The binder covers a largely acidic surface on a DUF2829 domain-containing protein from Ligilactobacillus. Aspartates and glutamates are spread over short helices, strands and loops, with exposed hydrophobic side chains and a few arginines among them. The binder is a nanobody (VHH) of 118 residues. All structures and binding outcomes described here come from computational prediction, and none has been measured experimentally.

Target sequence: MIEMTIIEAIKAIKDGQAITRKDEIGFGYYIPTDGPGGVEMYEEDGNLLSIRWNPRKDDLIADDWVIVKKITPRKKRYFHN

Starting design: QVQLVESGGGLVRPGGSLRLSCAASGSISSMRFMGWYRQAPGKQRELVARIWSGGSTIYADSVKGRFTISRDNAKNAVYLQMNSLKPEDTAVYYCNAVRIGTTSLRYWGQGTQVTVSS

Folding the sequences together gives this model.
Amino acid sequence: MIEMTIIEAIKAIKDGQAITRKDEIGFGYYIPTDGPGGVEMYEEDGNLLSIRWNPRKDDLIADDWVIVKKITPRKKRYFHN
Amino acid sequence: QVQLVESGGGLVRPGGSLRLSCAASGSISSMRFMGWYRQAPGKQRELVARIWSGGSTIYADSVKGRFTISRDNAKNAVYLQMNSLKPEDTAVYYCNAVRIGTTSLRYWGQGTQVTVSS
Repeated sequence: MIEMTIIEAIKAIKDGQAITRKDEIGFGYYIPTDGPGGVEMYEEDGNLLSIRWNPRKDDLIADDWVIVKKITPRKKRYFHN
Repeated sequence: QVQLVESGGGLVRPGGSLRLSCAASGSISSMRFMGWYRQAPGKQRELVARIWSGGSTIYADSVKGRFTISRDNAKNAVYLQMNSLKPEDTAVYYCNAVRIGTTSLRYWGQGTQVTVSS
């Protein structure tokens, strides 16, 4: 498993992949997008946690980012009641 | 080092409510995520709820709609509001926090007993 900077991970990511911090494997996963929300955040089972992840400084300077395969996003069901 | 201390446990009748508090001796704003786990006698410790630093939450299926996790960075605390309590919720409840960085650190409290009984 190759640990890299967030920039390296974002440049290297392929369709169907996500990035995460090495020690966050099993917990939270991030899919960068060019959409208006930017980076989407998911849990391991594919449930959407956020459409707009707000990175902290320590995320942006970290060198422990890894690329993981096969996060299958599950769209949050939208309700108006 | 950060120390986590749970409080708010006790004995309550089915259908009652309790609010657990997890006080931290250091800043919780740097924690990647924090959560509540529980362990009943003879069972494995299980996740109850988790909250990420950005406010996203997950819950175990058995507690969805009844329990609410929240955090207050100014008070350096995480809470678990437990409503509609059932005998099956009887367990020791543990606060957990994870900091991720160059050296990742995991913190656990000592636990608080919750007993739901008629």

Residues are numbered sequentially along each chain, without an antibody numbering scheme. In the starting model, CDR1 places Arg32 between the target's Glu24 and Asp59, and the backbone of binder Ser29 hydrogen-bonds to target Arg56. Binder Phe33, with Arg50 and Trp52 of CDR2, gathers around target Phe27, while CDR3 lies against the target's Arg21, Asp23 and Glu24. Each candidate carries substitutions in the binder and is compared with the working design, the best found up to that point.

The first candidate, W52Y/S53E/I100R, has reduced predicted binding. In the starting design, binder Trp52 packs against the target's Phe27, Met41 and Leu49 and hydrogen-bonds to its Glu24. Binder Ile100 rests on target Arg21, Asp23 and Glu24, and Ser53 only grazes target Arg56. The candidate cannot be placed reliably on the target, so its contacts are unknown. Tyrosine offers less packing surface than tryptophan, and an arginine at 100 could be repelled by target Arg21, but neither effect is tested separately.

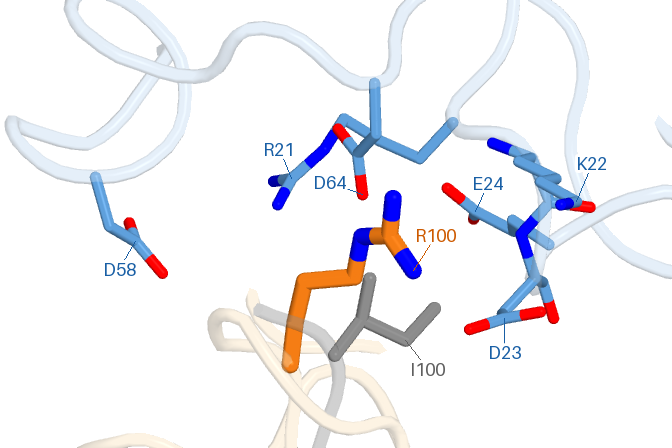
Close-up of I100R, laid onto the earlier pose near target Arg21, Asp23 and Glu24, with the old side chain gray, the new one orange and target residues blue. Dashes in these pictures mark polar contacts in a single prediction; some don't hold up in repeat predictions, and the text doesn't count them.

G54D, in CDR2, is predicted to weaken binding sharply. Binder Gly54 has no consistent contact with the target, and the aspartate variant has no dependable pose, so the contacts do not explain the loss. The substitution may restrict the loop's backbone or bring unwelcome negative charge toward an acidic surface.

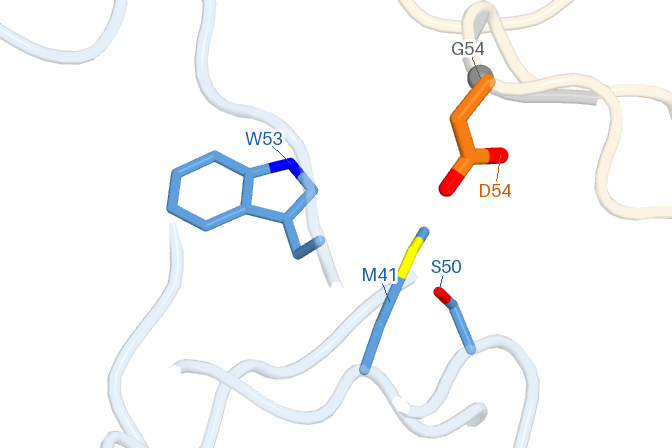
G54D near target Met41, Ser50 and Trp53.

With S56F, predicted binding is greatly reduced. Binder Ser56 hydrogen-bonds to the backbone of target Leu49, in a loop beside CDR2. Phenylalanine has no hydroxyl to make that bond and needs much more room. The model finds no convincing arrangement for this candidate, which suggests that a hydrophobic ring cannot replace the polar contact, even next to a leucine.

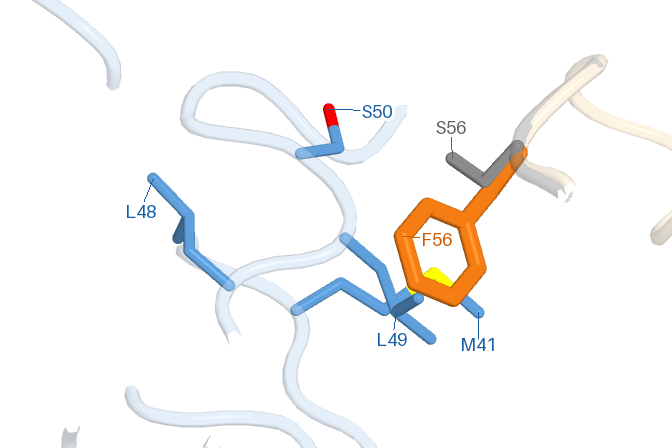
S56F beside target Met41, Leu49 and Ser50.

S56G, at the same position, is predicted to be very harmful and leaves the pose uncertain. Glycine cannot crowd the target, so bulk alone does not account for both results. What phenylalanine and glycine share is the missing hydroxyl, making the bond to the backbone of target Leu49 the likely reason that serine suits this site.

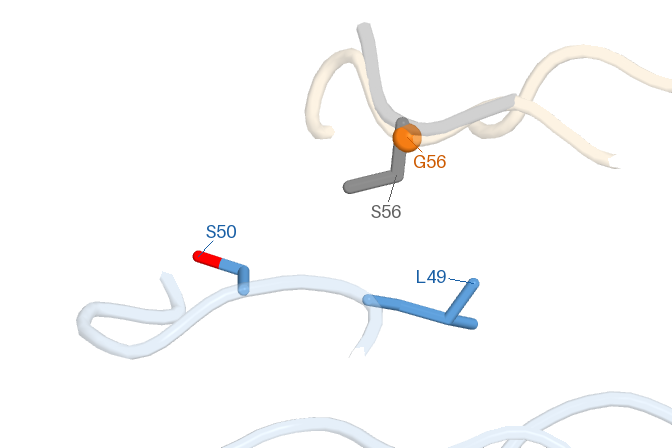
S56G beside target Leu49 and Ser50.

In CDR3, S104Y is predicted to weaken binding. Binder Ser104 sits against target Asp23, a helical residue, and hydrogen-bonds to it. Tyrosine retains a hydroxyl but holds it much farther from the backbone, probably too far to reproduce this close contact. No reliable complex is obtained.

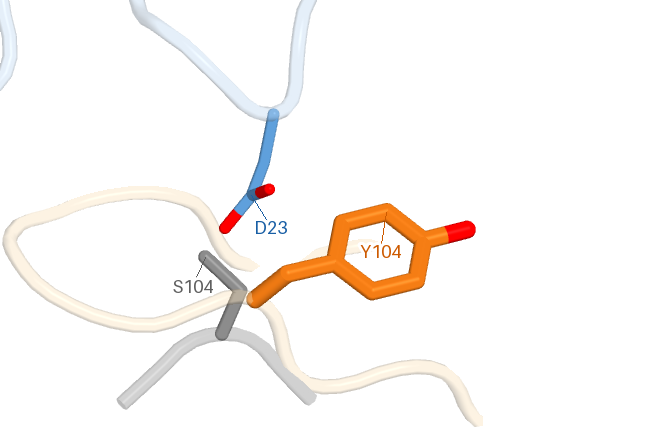
S104Y next to target Asp23.

R32G reduces predicted binding by a wide margin. Binder Arg32 forms salt bridges with target Glu24 and Asp59, packs along Glu24 and hydrogen-bonds to target Tyr30, although it also lies near the positive charge of target Arg21. Glycine removes the entire side chain, and the binder no longer settles into a defined position. The attractions evidently outweigh any repulsion from Arg21.

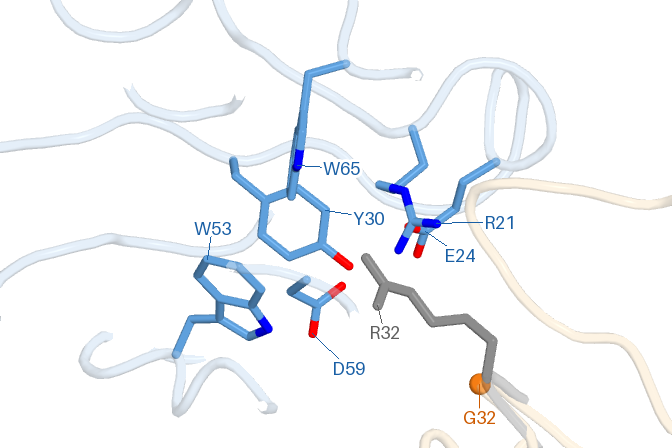
R32G among target Arg21, Glu24, Tyr30 and Asp59.

For R32H, predicted binding is also reduced, though less severely than with glycine. Histidine can form hydrogen bonds, but it is shorter than arginine and mostly uncharged at neutral pH. It is therefore unlikely to bridge target Glu24 and Asp59. Its own pose is too uncertain to show why the loss is smaller.

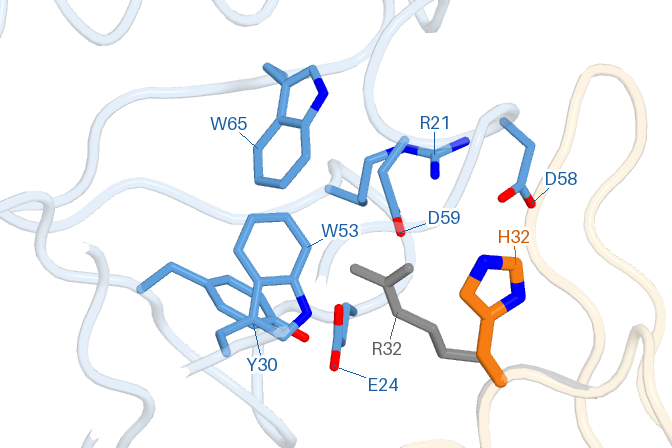
R32H with target Arg21, Glu24, Tyr30 and Asp59.

The combination R50K/S56I/G101E is predicted to be strongly harmful. In the working design, binder Arg50 lies against target Phe27, Ser56 bonds to the backbone of target Leu49, and Gly101 just brushes target Arg21 and Asp64. Lysine keeps the charge at 50 but lacks the flat guanidinium group that suits an aromatic neighbor, and glutamate at 101 brings an acid toward target Asp64. Isoleucine again removes the hydroxyl at 56, which could be enough by itself. With no trustworthy pose, these contributions remain unresolved.

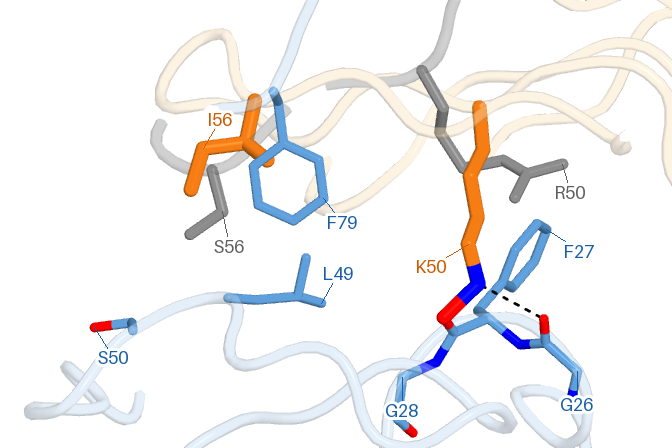
S56I and R50K near target Phe27, Leu49 and Ser50.

F33W/I100L/G101F leaves predicted binding much reduced and the binder's position unresolved. All the new side chains are hydrophobic, but their shapes differ from those they replace. Tryptophan enlarges the binder ring that meets target Phe27, leucine moves the branch point of the side chain lying on target Arg21, Asp23 and Glu24, and phenylalanine adds bulk where glycine had almost no contact. Poor fit is plausible at any of these sites.

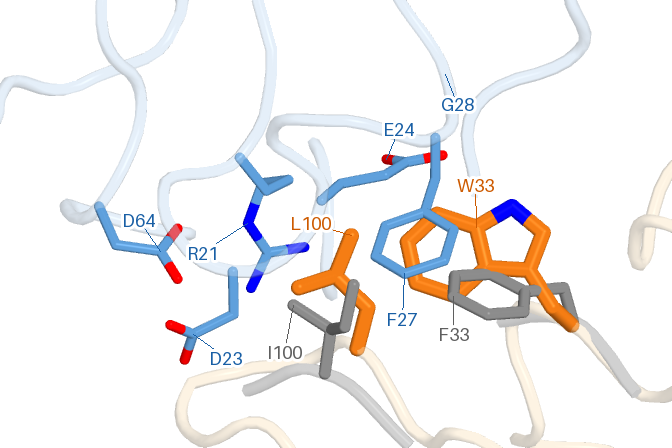
I100L and F33W with target Arg21, Asp23, Glu24 and Phe27.

S29L/R50D/S53P is predicted to weaken binding substantially, and it yields no credible complex. Binder Ser29 bonds to target Arg56 through its backbone, which leucine could in principle still do. Aspartate at 50 gives up the long side chain lying on target Phe27 and reverses its charge near an acidic surface. Proline at 53, where serine only skims target Arg56, may distort CDR2. The loss cannot be assigned to one substitution.

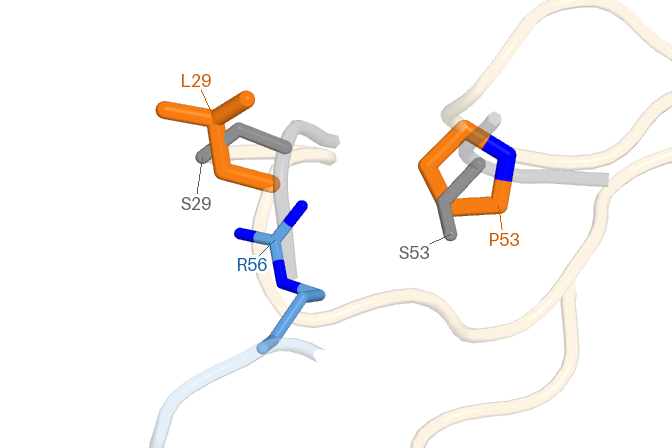
S53P and S29L near target Arg56.

On its own, F33Y is predicted to be highly harmful. Binder Phe33 packs against the ring of target Phe27, and tyrosine differs only by a hydroxyl, yet the candidate has no well-defined pose. The site may lack room for that group or a partner to satisfy it, although the contacts do not establish either explanation.

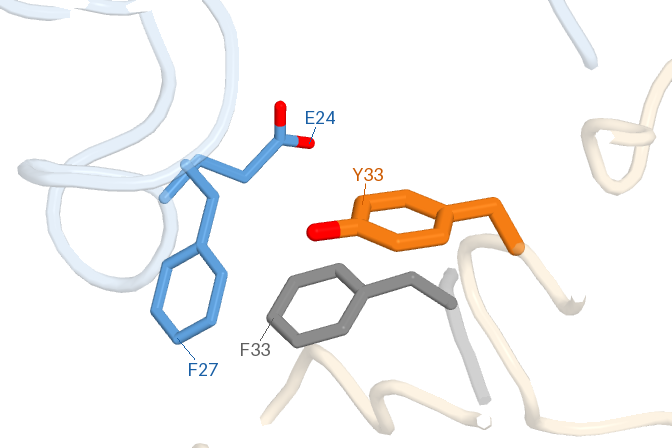
F33Y beside target Glu24 and Phe27.

With S104G, predicted binding is heavily reduced. Glycine removes the binder's hydrogen bond and side-chain packing with target Asp23, and may also loosen CDR3. The complex is again poorly defined. Together with the tyrosine result, this suggests that the position needs a hydrogen-bond donor held close to the backbone.

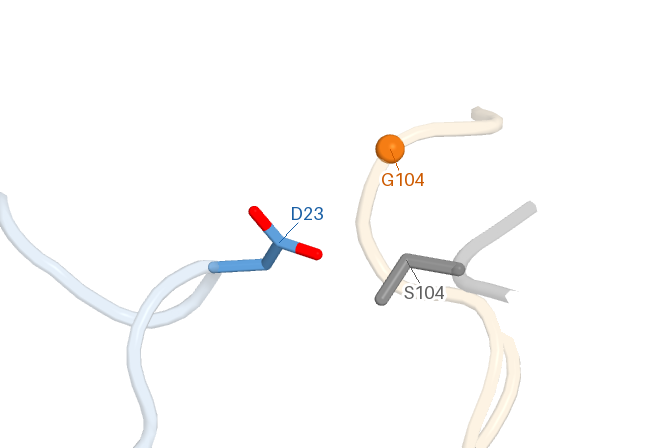
S104G next to target Asp23.

R32I is predicted to weaken binding greatly. Isoleucine could supply some packing against target Glu24, but it can neither pair with the charges of Glu24 and Asp59 nor hydrogen-bond to target Tyr30. No dependable pose emerges, consistent with a site that needs more than nonpolar bulk. The starting sequence is still the working design.

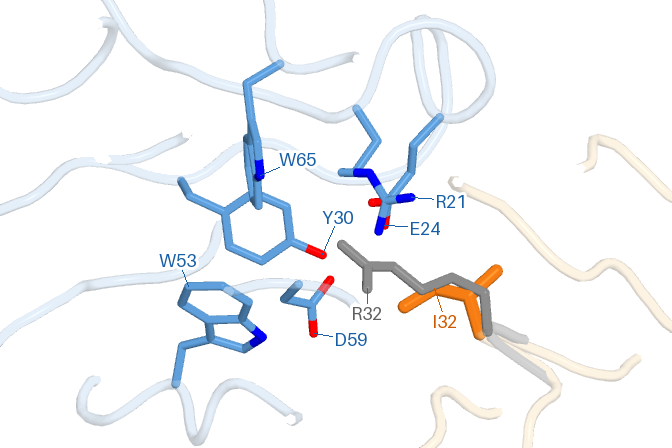
R32I among target Arg21, Glu24, Tyr30 and Asp59.

S53D/I58K/T102R is predicted to strengthen binding greatly, and it becomes the working design. Binder Ser53 had only grazed target Arg56, whereas Asp53 forms a salt bridge with it. Binder Ile58 had lain at the fringe of target Glu43 and Leu49, whereas Lys58 packs on Glu43 and forms salt bridges with target Glu43 and Asp45. In CDR3, Thr102 had no lasting contact, and Arg102 now pairs with target Asp63.

The pose shifts, and binder Trp52 loses its hydrogen bond to target Glu24. Each substitution turns a little-used position into a charged partner for an oppositely charged target residue, which probably more than repays that loss. Because they arrive together, none can be credited individually.

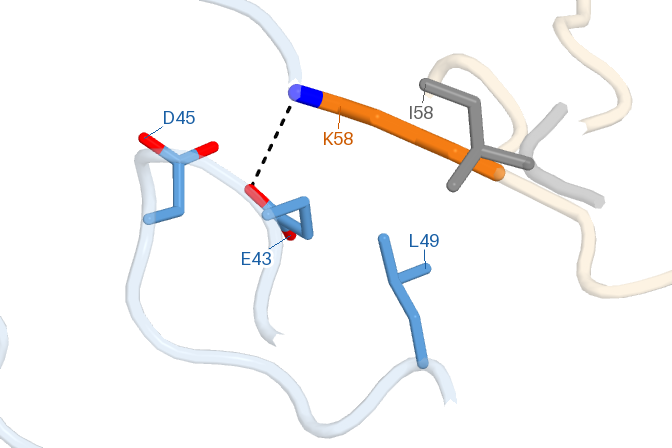
I58K with target Glu43, Asp45 and Leu49.

When G54D is made in this new working design, predicted binding is improved, and the substitution is carried forward. Binder Gly54 had no consistent contact, and Asp54 only brushes target Met41 and Ser50. The new interactions appear elsewhere: binder Arg50 and Lys58 each gain a salt bridge with target Glu44, and Lys58 also packs against it. The aspartate may therefore act indirectly, by adjusting the shape or seating of CDR2. The same substitution was predicted to be very harmful in the starting design, so its effect depends on the surrounding sequence.

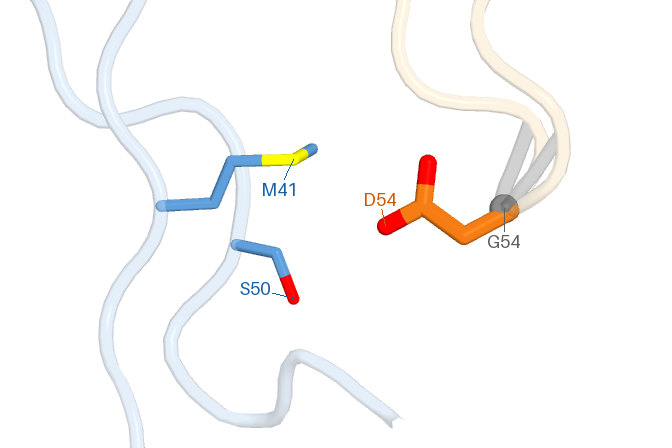
G54D near target Met41 and Ser50.

D53E/S56L/G101D is predicted to be severely harmful and is not kept. Glutamate preserves the charge of binder Asp53 but lengthens the side chain that pairs with target Arg56. Binder Ser56, which now packs on target Leu49 as well as bonding to its backbone, loses its hydroxyl to leucine. Aspartate at 101 puts negative charge where glycine lightly contacts the target's Asp23, Asp58 and Asp64, along with Arg21. The candidate has no reliable pose, and the lost hydrogen bond and charge repulsion are both plausible causes.

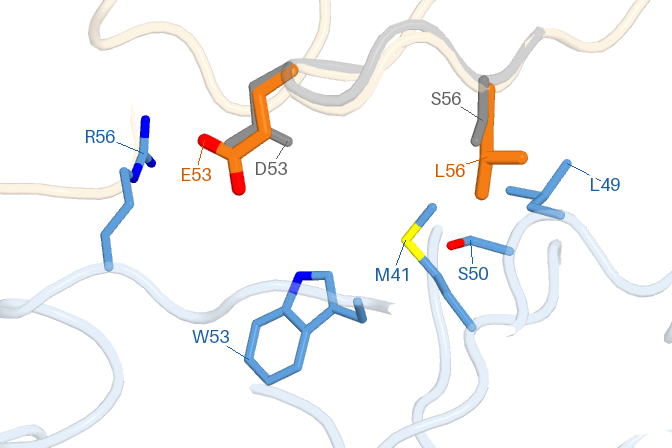
S56L and D53E with target Met41, Leu49, Ser50 and Arg56.

With R32Q, predicted binding is sharply reduced, and the working design stays as it is. Binder Arg32 still bridges target Glu24 and Asp59 and bonds to target Tyr30 in that design. Glutamine is polar and fairly long, but it is neutral, and the candidate cannot be positioned with confidence. Like the glycine, histidine and isoleucine results, this points to a need for arginine's combination of reach and positive charge.

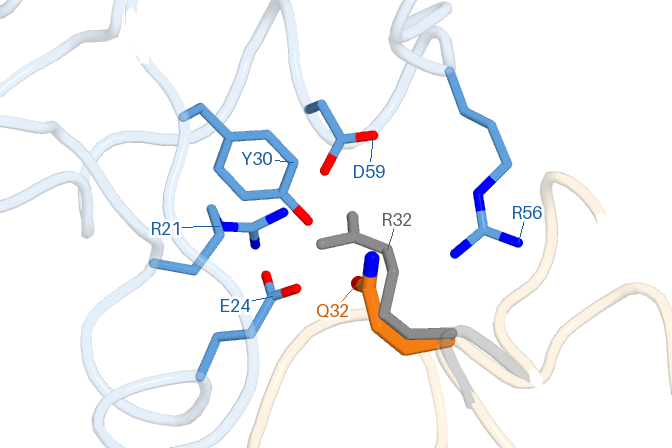
R32Q among target Arg21, Glu24, Tyr30 and Asp59.

The best design overall carries S53D/G54D/I58K/T102R. Its predicted binding is greatly improved over the start, although the modelled interface is only moderately confident.

Final design: QVQLVESGGGLVRPGGSLRLSCAASGSISSMRFMGWYRQAPGKQRELVARIWDDGSTKYADSVKGRFTISRDNAKNAVYLQMNSLKPEDTAVYYCNAVRIGRTSLRYWGQGTQVTVSS

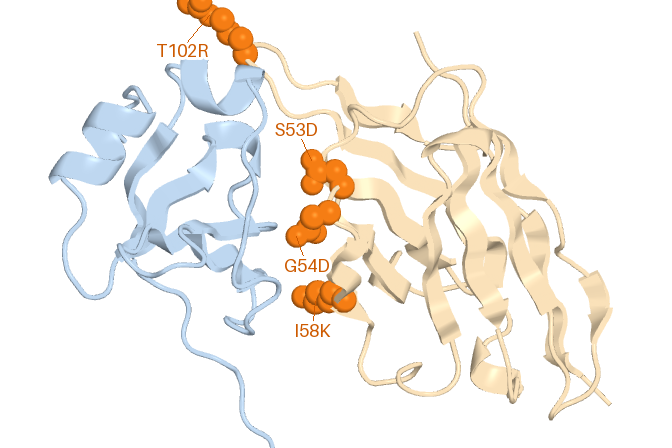
The whole final complex, with the target pale blue, the binder pale orange and the side chains that differ from the start shown as orange spheres.

The predictions favor a binder that keeps a precise central fit and matches the charges around it. At the center, they favor arginine at binder position 32 for target Glu24, Asp59 and Tyr30, phenylalanine at 33 against target Phe27, and small hydroxyl-bearing serines at 56 and 104 for the target's Leu49 backbone and Asp23. Binder Trp52 supplies a broad ring against target Met41, Glu43 and Leu49, and Ile100 covers target Arg21, Asp23 and Glu24, although both were varied only in combinations. The backbone at binder positions 29 and 30 hydrogen-bonds to target Arg56.

Around this center, the predictions favor long, positive side chains facing the target's acids: binder Lys58 toward Glu43, Glu44 and Asp45, Arg50 toward Glu44 while it packs on Phe27, and Arg102 toward Asp63. Negative charge fits at binder position 53, opposite target Arg56, and Asp54 is favored only after S53D/I58K/T102R is in place. The predictions argue against neutralizing binder Arg32, adding a hydroxyl to Phe33, or replacing Ser56 or Ser104 with glycine or a bulky residue. Acidic or large side chains at binder position 101 are also doubtful, though that evidence comes only from combined substitutions.